Substitutions in a minibinder against a Spo0A domain

The target was the sporulation initiation factor Spo0A C-terminal domain-containing protein from Anaerostipes caccae.

Target sequence: MIHINQLLNQTVSGTQHLDLSGKISKLLKQLGITPNLKGYLYLRQAIEIGVRDPSVFDGITKRLYPHIAEQNHTTSTSVERTIRHAIDTVWSKGNKELFWSITQTCTMERPTNSQFIIQLAEYFTEY

Starting minibinder: NNLSEEEEKKILIKILAKKMKEIKKMMKEIRKNFGGSEEGKEEIKELKKRLSIYFDIVLDLMQ

Structure prediction before any mutation:
Amino acid sequence: MIHINQLLNQTVSGTQHLDLSGKISKLLKQLGITPNLKGYLYLRQAIEIGVRDPSVFDGITKRLYPHIAEQNHTTSTSVERTIRHAIDTVWSKGNKELFWSITQTCTMERPTNSQFIIQLAEYFTEY
Amino acid sequence: NNLSEEEEKKILIKILAKKMKEIKKMMKEIRKNFGGSEEGKEEIKELKKRLSIYFDIVLDLMQ
């Protein structure tokens, strides 16, 4: 049995070891999205933007995807498809149970791109 | 009492994630009701430290 109080004491005396980008990267890897995929890059960017400016979620297709597409010299359609493929990989071969655990969702259904991005951004909010 | 180490980690991750969600709700309420006060700012600072600790523990458990 792991003792939470002992872990708390160790962490409180230390410094933070990962910035937001590093923490997002580690979670994506644990979900089964490998770092060499474009979907990994696009998802990290999408989640980071959403944590810093949640208002972008009022227009994911009209604001978020075009911004990522511009940063990566591609199209919004390609960004959407690449993210969809990465999420499909989590649901076919990855750790979808981990996603449900950390987001506290009750549904067993595959999330939409927007739901996936928003729920992970909310998980990292206030970090 | 015969839970595997992997099952114990999954349970602990769920518990910690729920605590993190509760901390975020508390911070939201404090900002709404007391966000301009120094007492509110201090309480949010303490909750952020706790949130960061729980997040790091969850990442360590995800191996």
């Amino acid at each position: 049995m792991i003792h939470i109080n002992q872990l708390l004491n160790q962490t409180v005396s230390g410094t933070q070891h990962l910035d937001l980008s590093g923490k997002i990267s580690k979670l994506l890897k644990q979900l089964g999205i490998t770092p060499n995929l474009k979907g990994y890059l696009y998802l990290r960017q999408a989640i980071e933007i959403g944590v810093r400016d949640p208002s972008v979620f009022d227009g994911i297709t009209k604001r978020l995807y075009p911004h990522i597409a511009e940063q990566n010299h591609t199209t919004s359609t390609s960004v959407e498809r690449t993210i969809r493929h990465a999420i499909d990989t989590v649901w076919s071969k990855g750790n979808k149970e981990l996603f449900w655990s950390i987001t506290q969702t009750c549904t067993m259904e595959r999330p939409t791109n927007s739901q996936f991005i928003i729920q992970l951004a909310e998980y990292f909010t206030e970090y | 009492n015969n839970l595997s180490e992997e099952e114990e980690k999954k349970i602990l991750i769920k518990i910690l994630a729920k605590k993190m969600k509760e901390i975020k709700k508390m911070m939201k309420e404090i900002r709404k009701n007391f966000g301009g006060s120094e007492e509110g700012k201090e309480e949010i600072k303490e909750l952020k430290k706790r949130l960061s600790i729980y997040f790091d523990i969850v990442l360590d458990l995800m191996q």

All structures and binding outcomes described here were computed, and none was measured.

The first round applied Glu8Asp/Arg31Lys to the binder's first helix. Glu8 had grazed the target's Met1, and Arg31 had formed a salt bridge with the target's Glu126. Predicted binding after the pair was on par with that of the starting sequence, which remained the working design. Asp8 found no lasting partner and Lys31 only brushed the target's Tyr127. The contacts did not explain why losing the bridge cost so little.

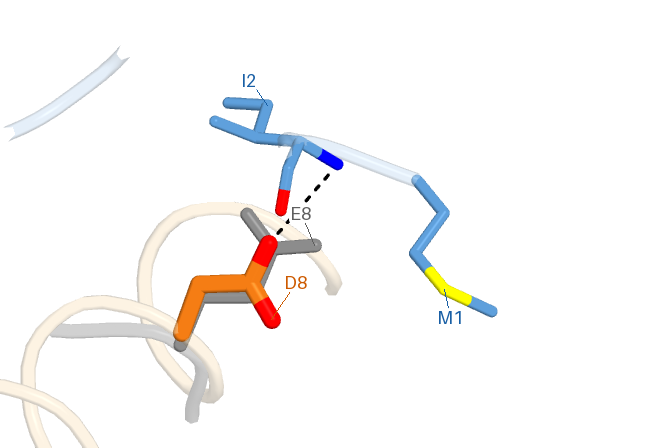
Glu8Asp near the target's Met1 and Ile2, with the old side chain gray, the new one orange and target residues blue. Dashes in these pictures mark polar contacts in a single prediction; the discussion ignores those that don't recur across predictions.

Round two made Asp60Ala in the second helix, where the aspartate had lightly touched the target's Lys26. The substitution seemed inconsequential for predicted binding and was not kept. Ala60 just reached the target's Thr11, suggesting a peripheral position whose charge contributed little.

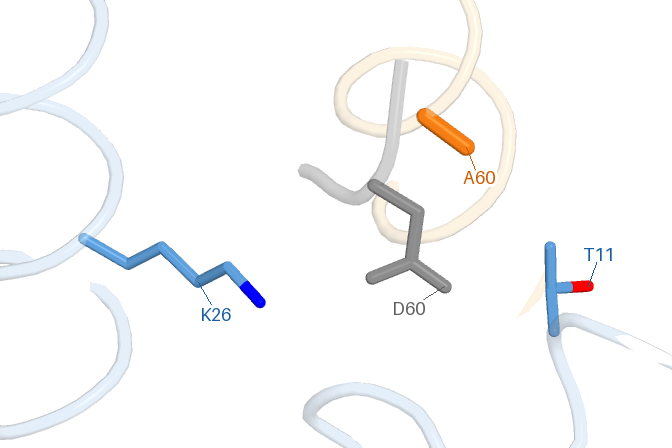
Asp60Ala with the target's Thr11 and Lys26.

Round three tested Leu59Phe, at a second-helix leucine that lay against the target's Lys23 and Lys26. Modelled binding came out far stronger, and this variant became the working design. Phe59 retained both lysine contacts and added the target's Phe124. The larger ring probably filled the space between the lysines' hydrocarbon stems and that aromatic side chain more completely.

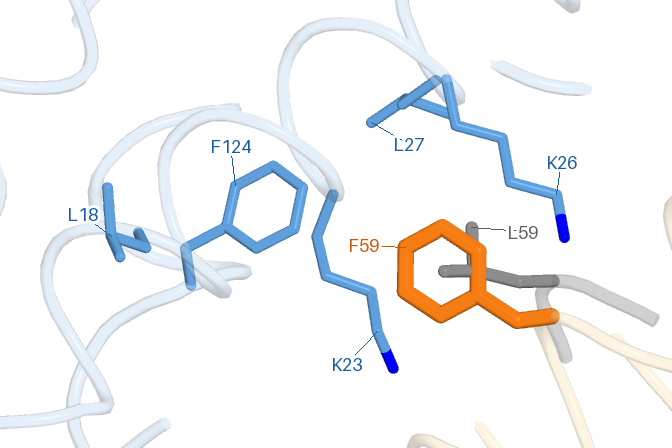
Leu59Phe among the target's Leu18, Lys23, Lys26, Leu27 and Phe124.

Round four introduced Arg31Lys alone, replacing the partner of the target's Glu126. In this binder it was a setback for predicted binding and was dropped. Lys31 lay against the target's Tyr127 and hydrogen-bonded to its backbone, while Glu126 lost the bridge and its contacts with binder Met27 and Leu51. Arginine's longer, forked side chain may have held Glu126 better, although round one, in a different sequence context, had shown no such penalty.

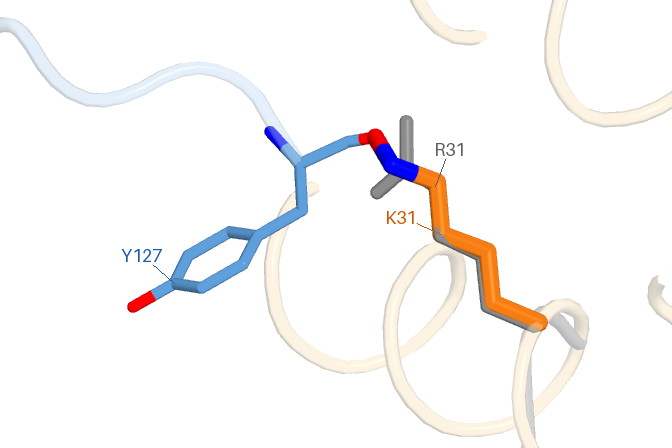
Arg31Lys beside the target's Tyr127.

Round five changed the same salt-bridging arginine by Arg31Leu. Computed binding was worse than that of the working design, so arginine stayed. Leu31 also settled on the target's Tyr127, and the same contacts with Glu126 disappeared. With Phe59 present, touching Tyr127 apparently could not make up for releasing Glu126.

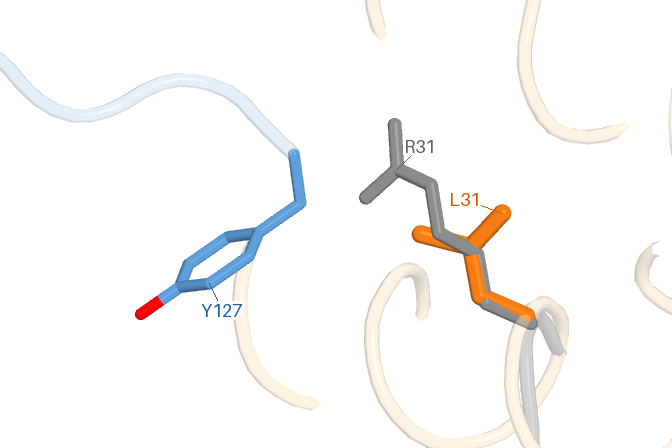
Arg31Leu beside the target's Tyr127.

In round six, Met27Trp replaced a first-helix methionine that rested on the target's Glu126. It appeared highly unfavorable to predicted binding and was discarded. No reliable bound structure emerged, leaving the cause uncertain, but a rigid indole may have been too bulky where a flexible chain had fitted.

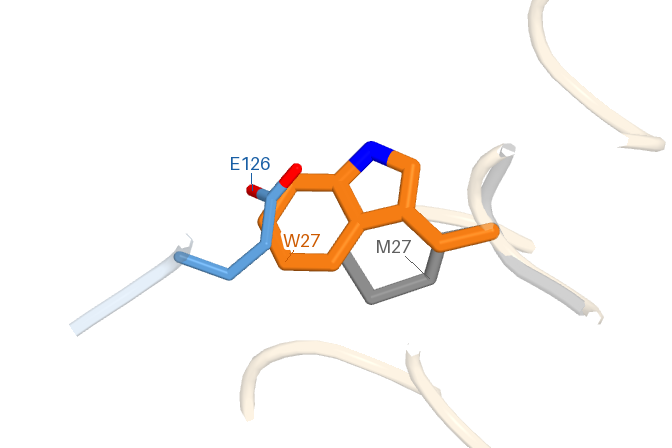
Met27Trp with the target's Glu126.

Round seven combined Lys21Gln/Asp56Gln. Lys21, in the first helix, had leaned on the target's Gln104, and Asp56, in the second, had formed a salt bridge with the target's Lys23. Predicted binding came out much weaker, and neither substitution was retained. The binder could not be placed with confidence. Neutralizing Lys23's partner was a plausible cause, but the two effects could not be separated.

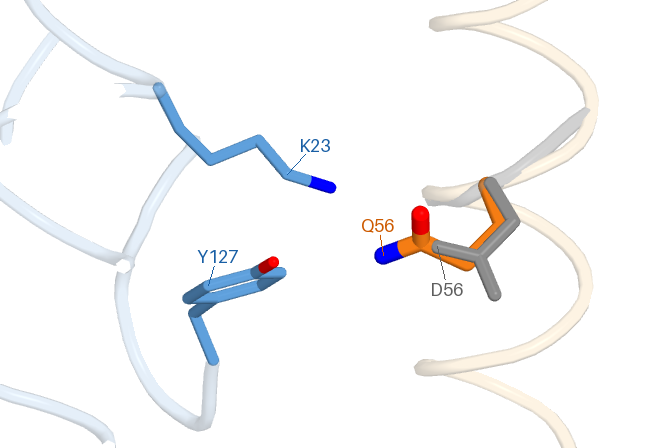
Asp56Gln with the target's Lys23 and Tyr127.

Round eight made Met20Ala, at a first-helix residue in contact with the target's Tyr123. This was a major setback for modelled binding, and the working design stood. There was no dependable complex to inspect, though alanine was presumably too short to cover the tyrosine ring.

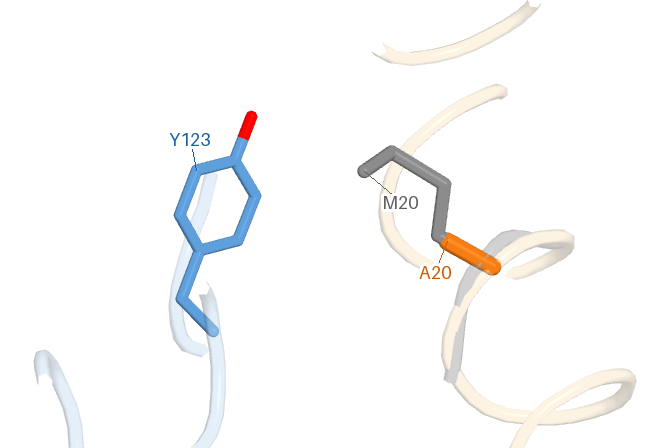
Met20Ala with the target's Tyr123.

Round nine tried Lys24Leu in the first helix. The lysine had donated hydrogen bonds to the backbone of the target's Glu122 and Tyr123, near the end of a helix. Predicted binding was far worse than that of the working design, and lysine was kept. The variant's position on the target was unresolved. Carbonyls at a helix end welcome a positively charged donor, a role that leucine probably left vacant.

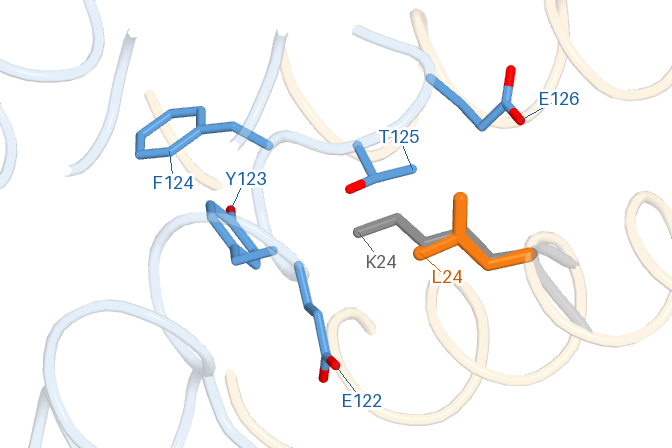
Lys24Leu along the target's Glu122 to Glu126.

Round ten made Phe59Gln, exchanging the ring that sat against the target's Lys23, Lys26 and Phe124. It seemed unfavorable to computed binding and was set aside. Gln59 made a backbone-mediated hydrogen bond with Lys26 but lost the ring's packing, and the distant contacts with the target's Glu126 also lapsed. The site evidently preferred nonpolar surface to an amide.

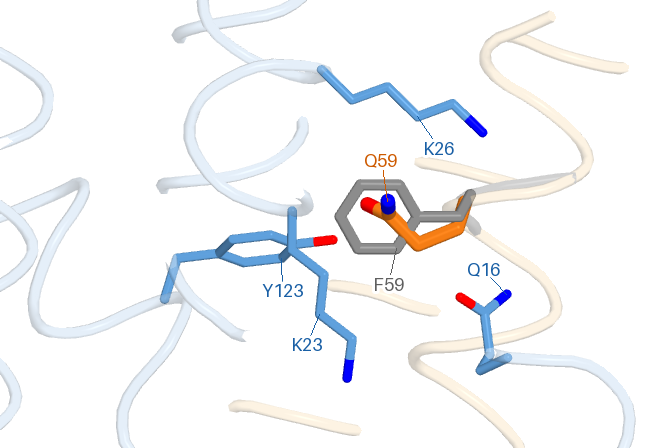
Phe59Gln among the target's Gln16, Lys23, Lys26 and Tyr123.

In round eleven, Leu51Lys replaced a second-helix leucine lying against the target's Glu126. Modelled binding came out far weaker, so the working design was unchanged. No trustworthy arrangement was obtained, despite the opposite charges. Leucine may have been needed for nonpolar packing, either against the target or between the binder's helices.

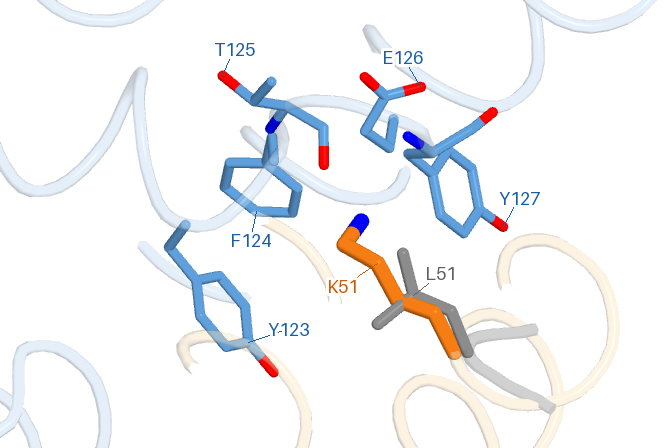
Leu51Lys along the target's Tyr123 to Tyr127.

Round twelve paired Glu8Gln/Met20Gln. Glu8 had no persistent target contact in the working design, while Met20 lay on the target's Tyr123. Together they were a large improvement for predicted binding, and both entered the working design. Gln8 rested on the target's Ile2, and Gln20 preserved the packing on Tyr123 while adding a hydrogen bond to it. Binder Phe59 now reached Tyr123 as well. Glutamine, unlike alanine, plausibly offered methionine's reach with a useful polar tip, but neither substitution could be credited alone.

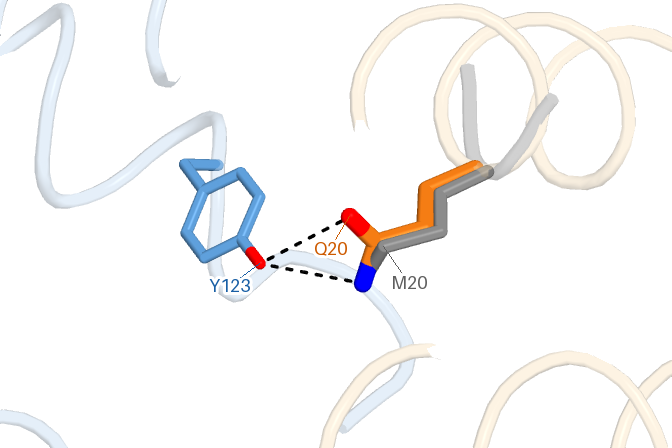
Met20Gln with the target's Tyr123.

Round thirteen tested Asp56Glu. The aspartate by then made a hydrogen bond to the target's His17 as well as its salt bridge with Lys23. Computed binding was much worse than that of the working design, and aspartate remained. The complex could not be modelled reliably. Since the charge was unchanged, the extra methylene probably put the carboxylate out of position, and the glutamine of round seven had been similarly long.

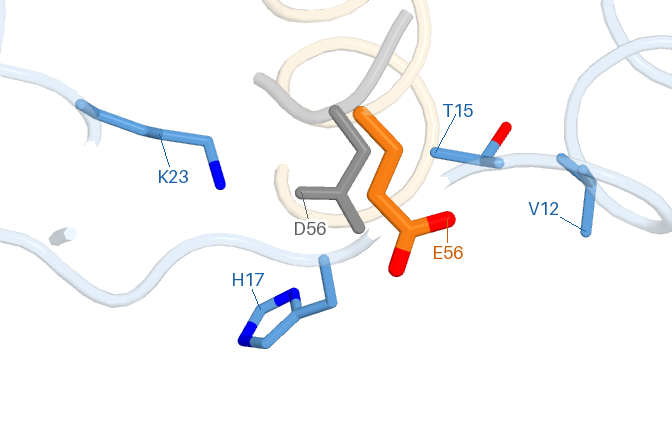
Asp56Glu among the target's Val12, Thr15, His17 and Lys23.

Round fourteen made Leu12Ile in the first helix, where leucine touched the target's Ile2, Ile4 and Leu7. It appeared to matter little for predicted binding and was not adopted. Ile12 kept Ile2 and Leu7 but lost Ile4, suggesting that this hydrophobic patch tolerated some variation in shape.

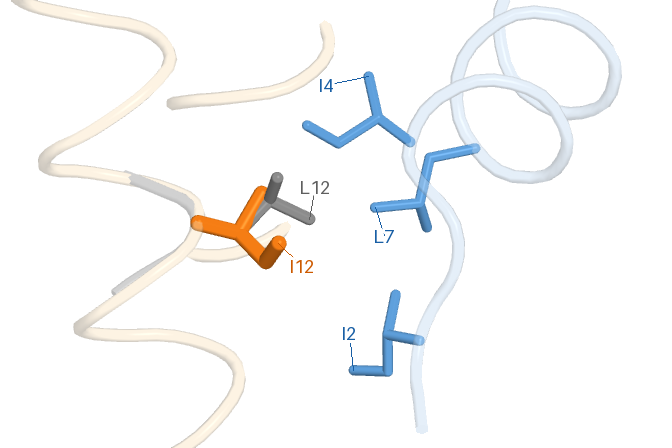
Leu12Ile with the target's Ile2, Ile4 and Leu7.

Round fifteen applied Lys24Glu to the lysine that bonded to the backbone of the target's Glu122 and Tyr123 and now also touched Thr125. Predicted binding came out far weaker, and the substitution was dropped. No convincing bound structure was found. Like leucine, glutamate could not donate those hydrogen bonds, and the nearby carbonyls and acidic residues probably repelled it.

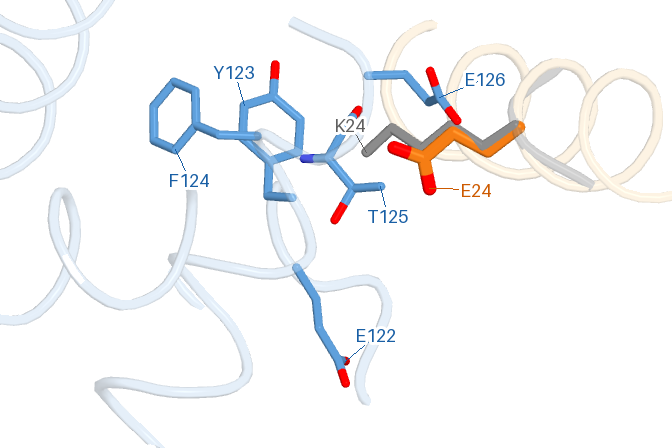
Lys24Glu along the target's Glu122 to Glu126.

Round sixteen combined Ala17Leu/Phe59Trp. Ala17, in the first helix, sat against the target's Ile102 and Gln104. Phe59 touched the target's Lys23, Lys26, Leu27, Tyr123 and Phe124, with a backbone-mediated hydrogen bond to Lys26. The pair was a severe setback for modelled binding, and neither was kept. The binder's placement was uncertain. Either larger side chain, or both, might have overfilled a snug site.

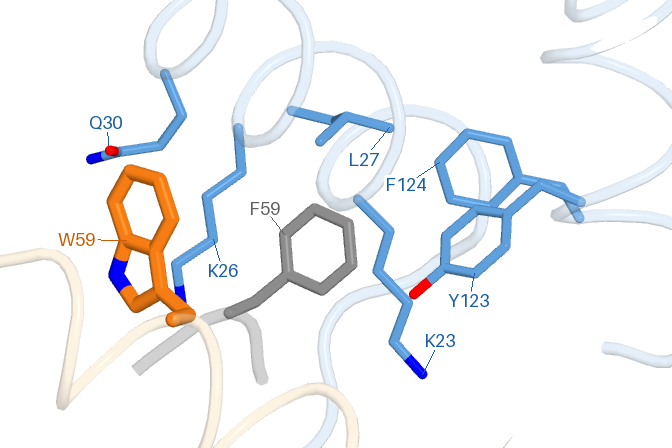
Phe59Trp among the target's Lys23, Lys26, Leu27, Gln30, Tyr123 and Phe124.

The best design overall carried Glu8Gln/Met20Gln/Leu59Phe. It had a confidently modelled interface and was predicted to bind far better than the starting minibinder.

Final sequence: NNLSEEEQKKILIKILAKKQKEIKKMMKEIRKNFGGSEEGKEEIKELKKRLSIYFDIVFDLMQ

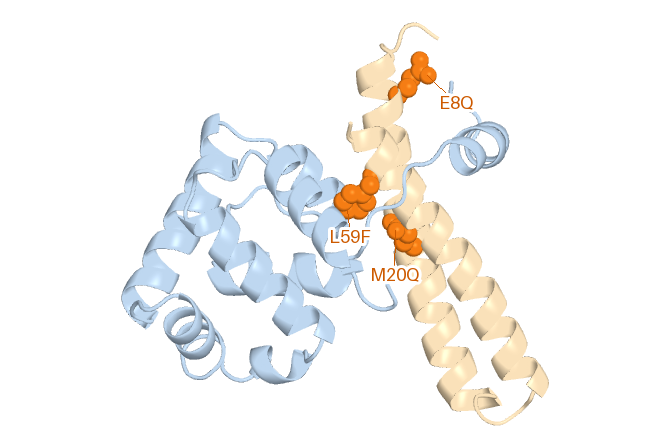
The whole final complex, with the target pale blue, the binder pale orange and the side chains that differ from the start as orange spheres.

Against this target, the predictions favored a binder built around the target's Tyr123, Phe124 and Lys23. They preferred phenylalanine at binder position 59 to leucine or glutamine, and a side chain long enough to cover Tyr123 at position 20, where glutamine did best in company with Gln8. They favored lysine at 24 for the target's backbone carbonyls, a short aspartate at 56 for its Lys23 and His17, and Met27, Leu51 and Arg31 around its Glu126. Position 12 accepted leucine or isoleucine, and position 60 aspartate or alanine.

The predictions disfavored removing the donor at 24, lengthening 56, trimming 20 to alanine, and placing tryptophan at 27 or lysine at 51. They also argued against enlarging 17 and 59 together, and against replacing Arg31 with lysine or leucine once Phe59 was in place.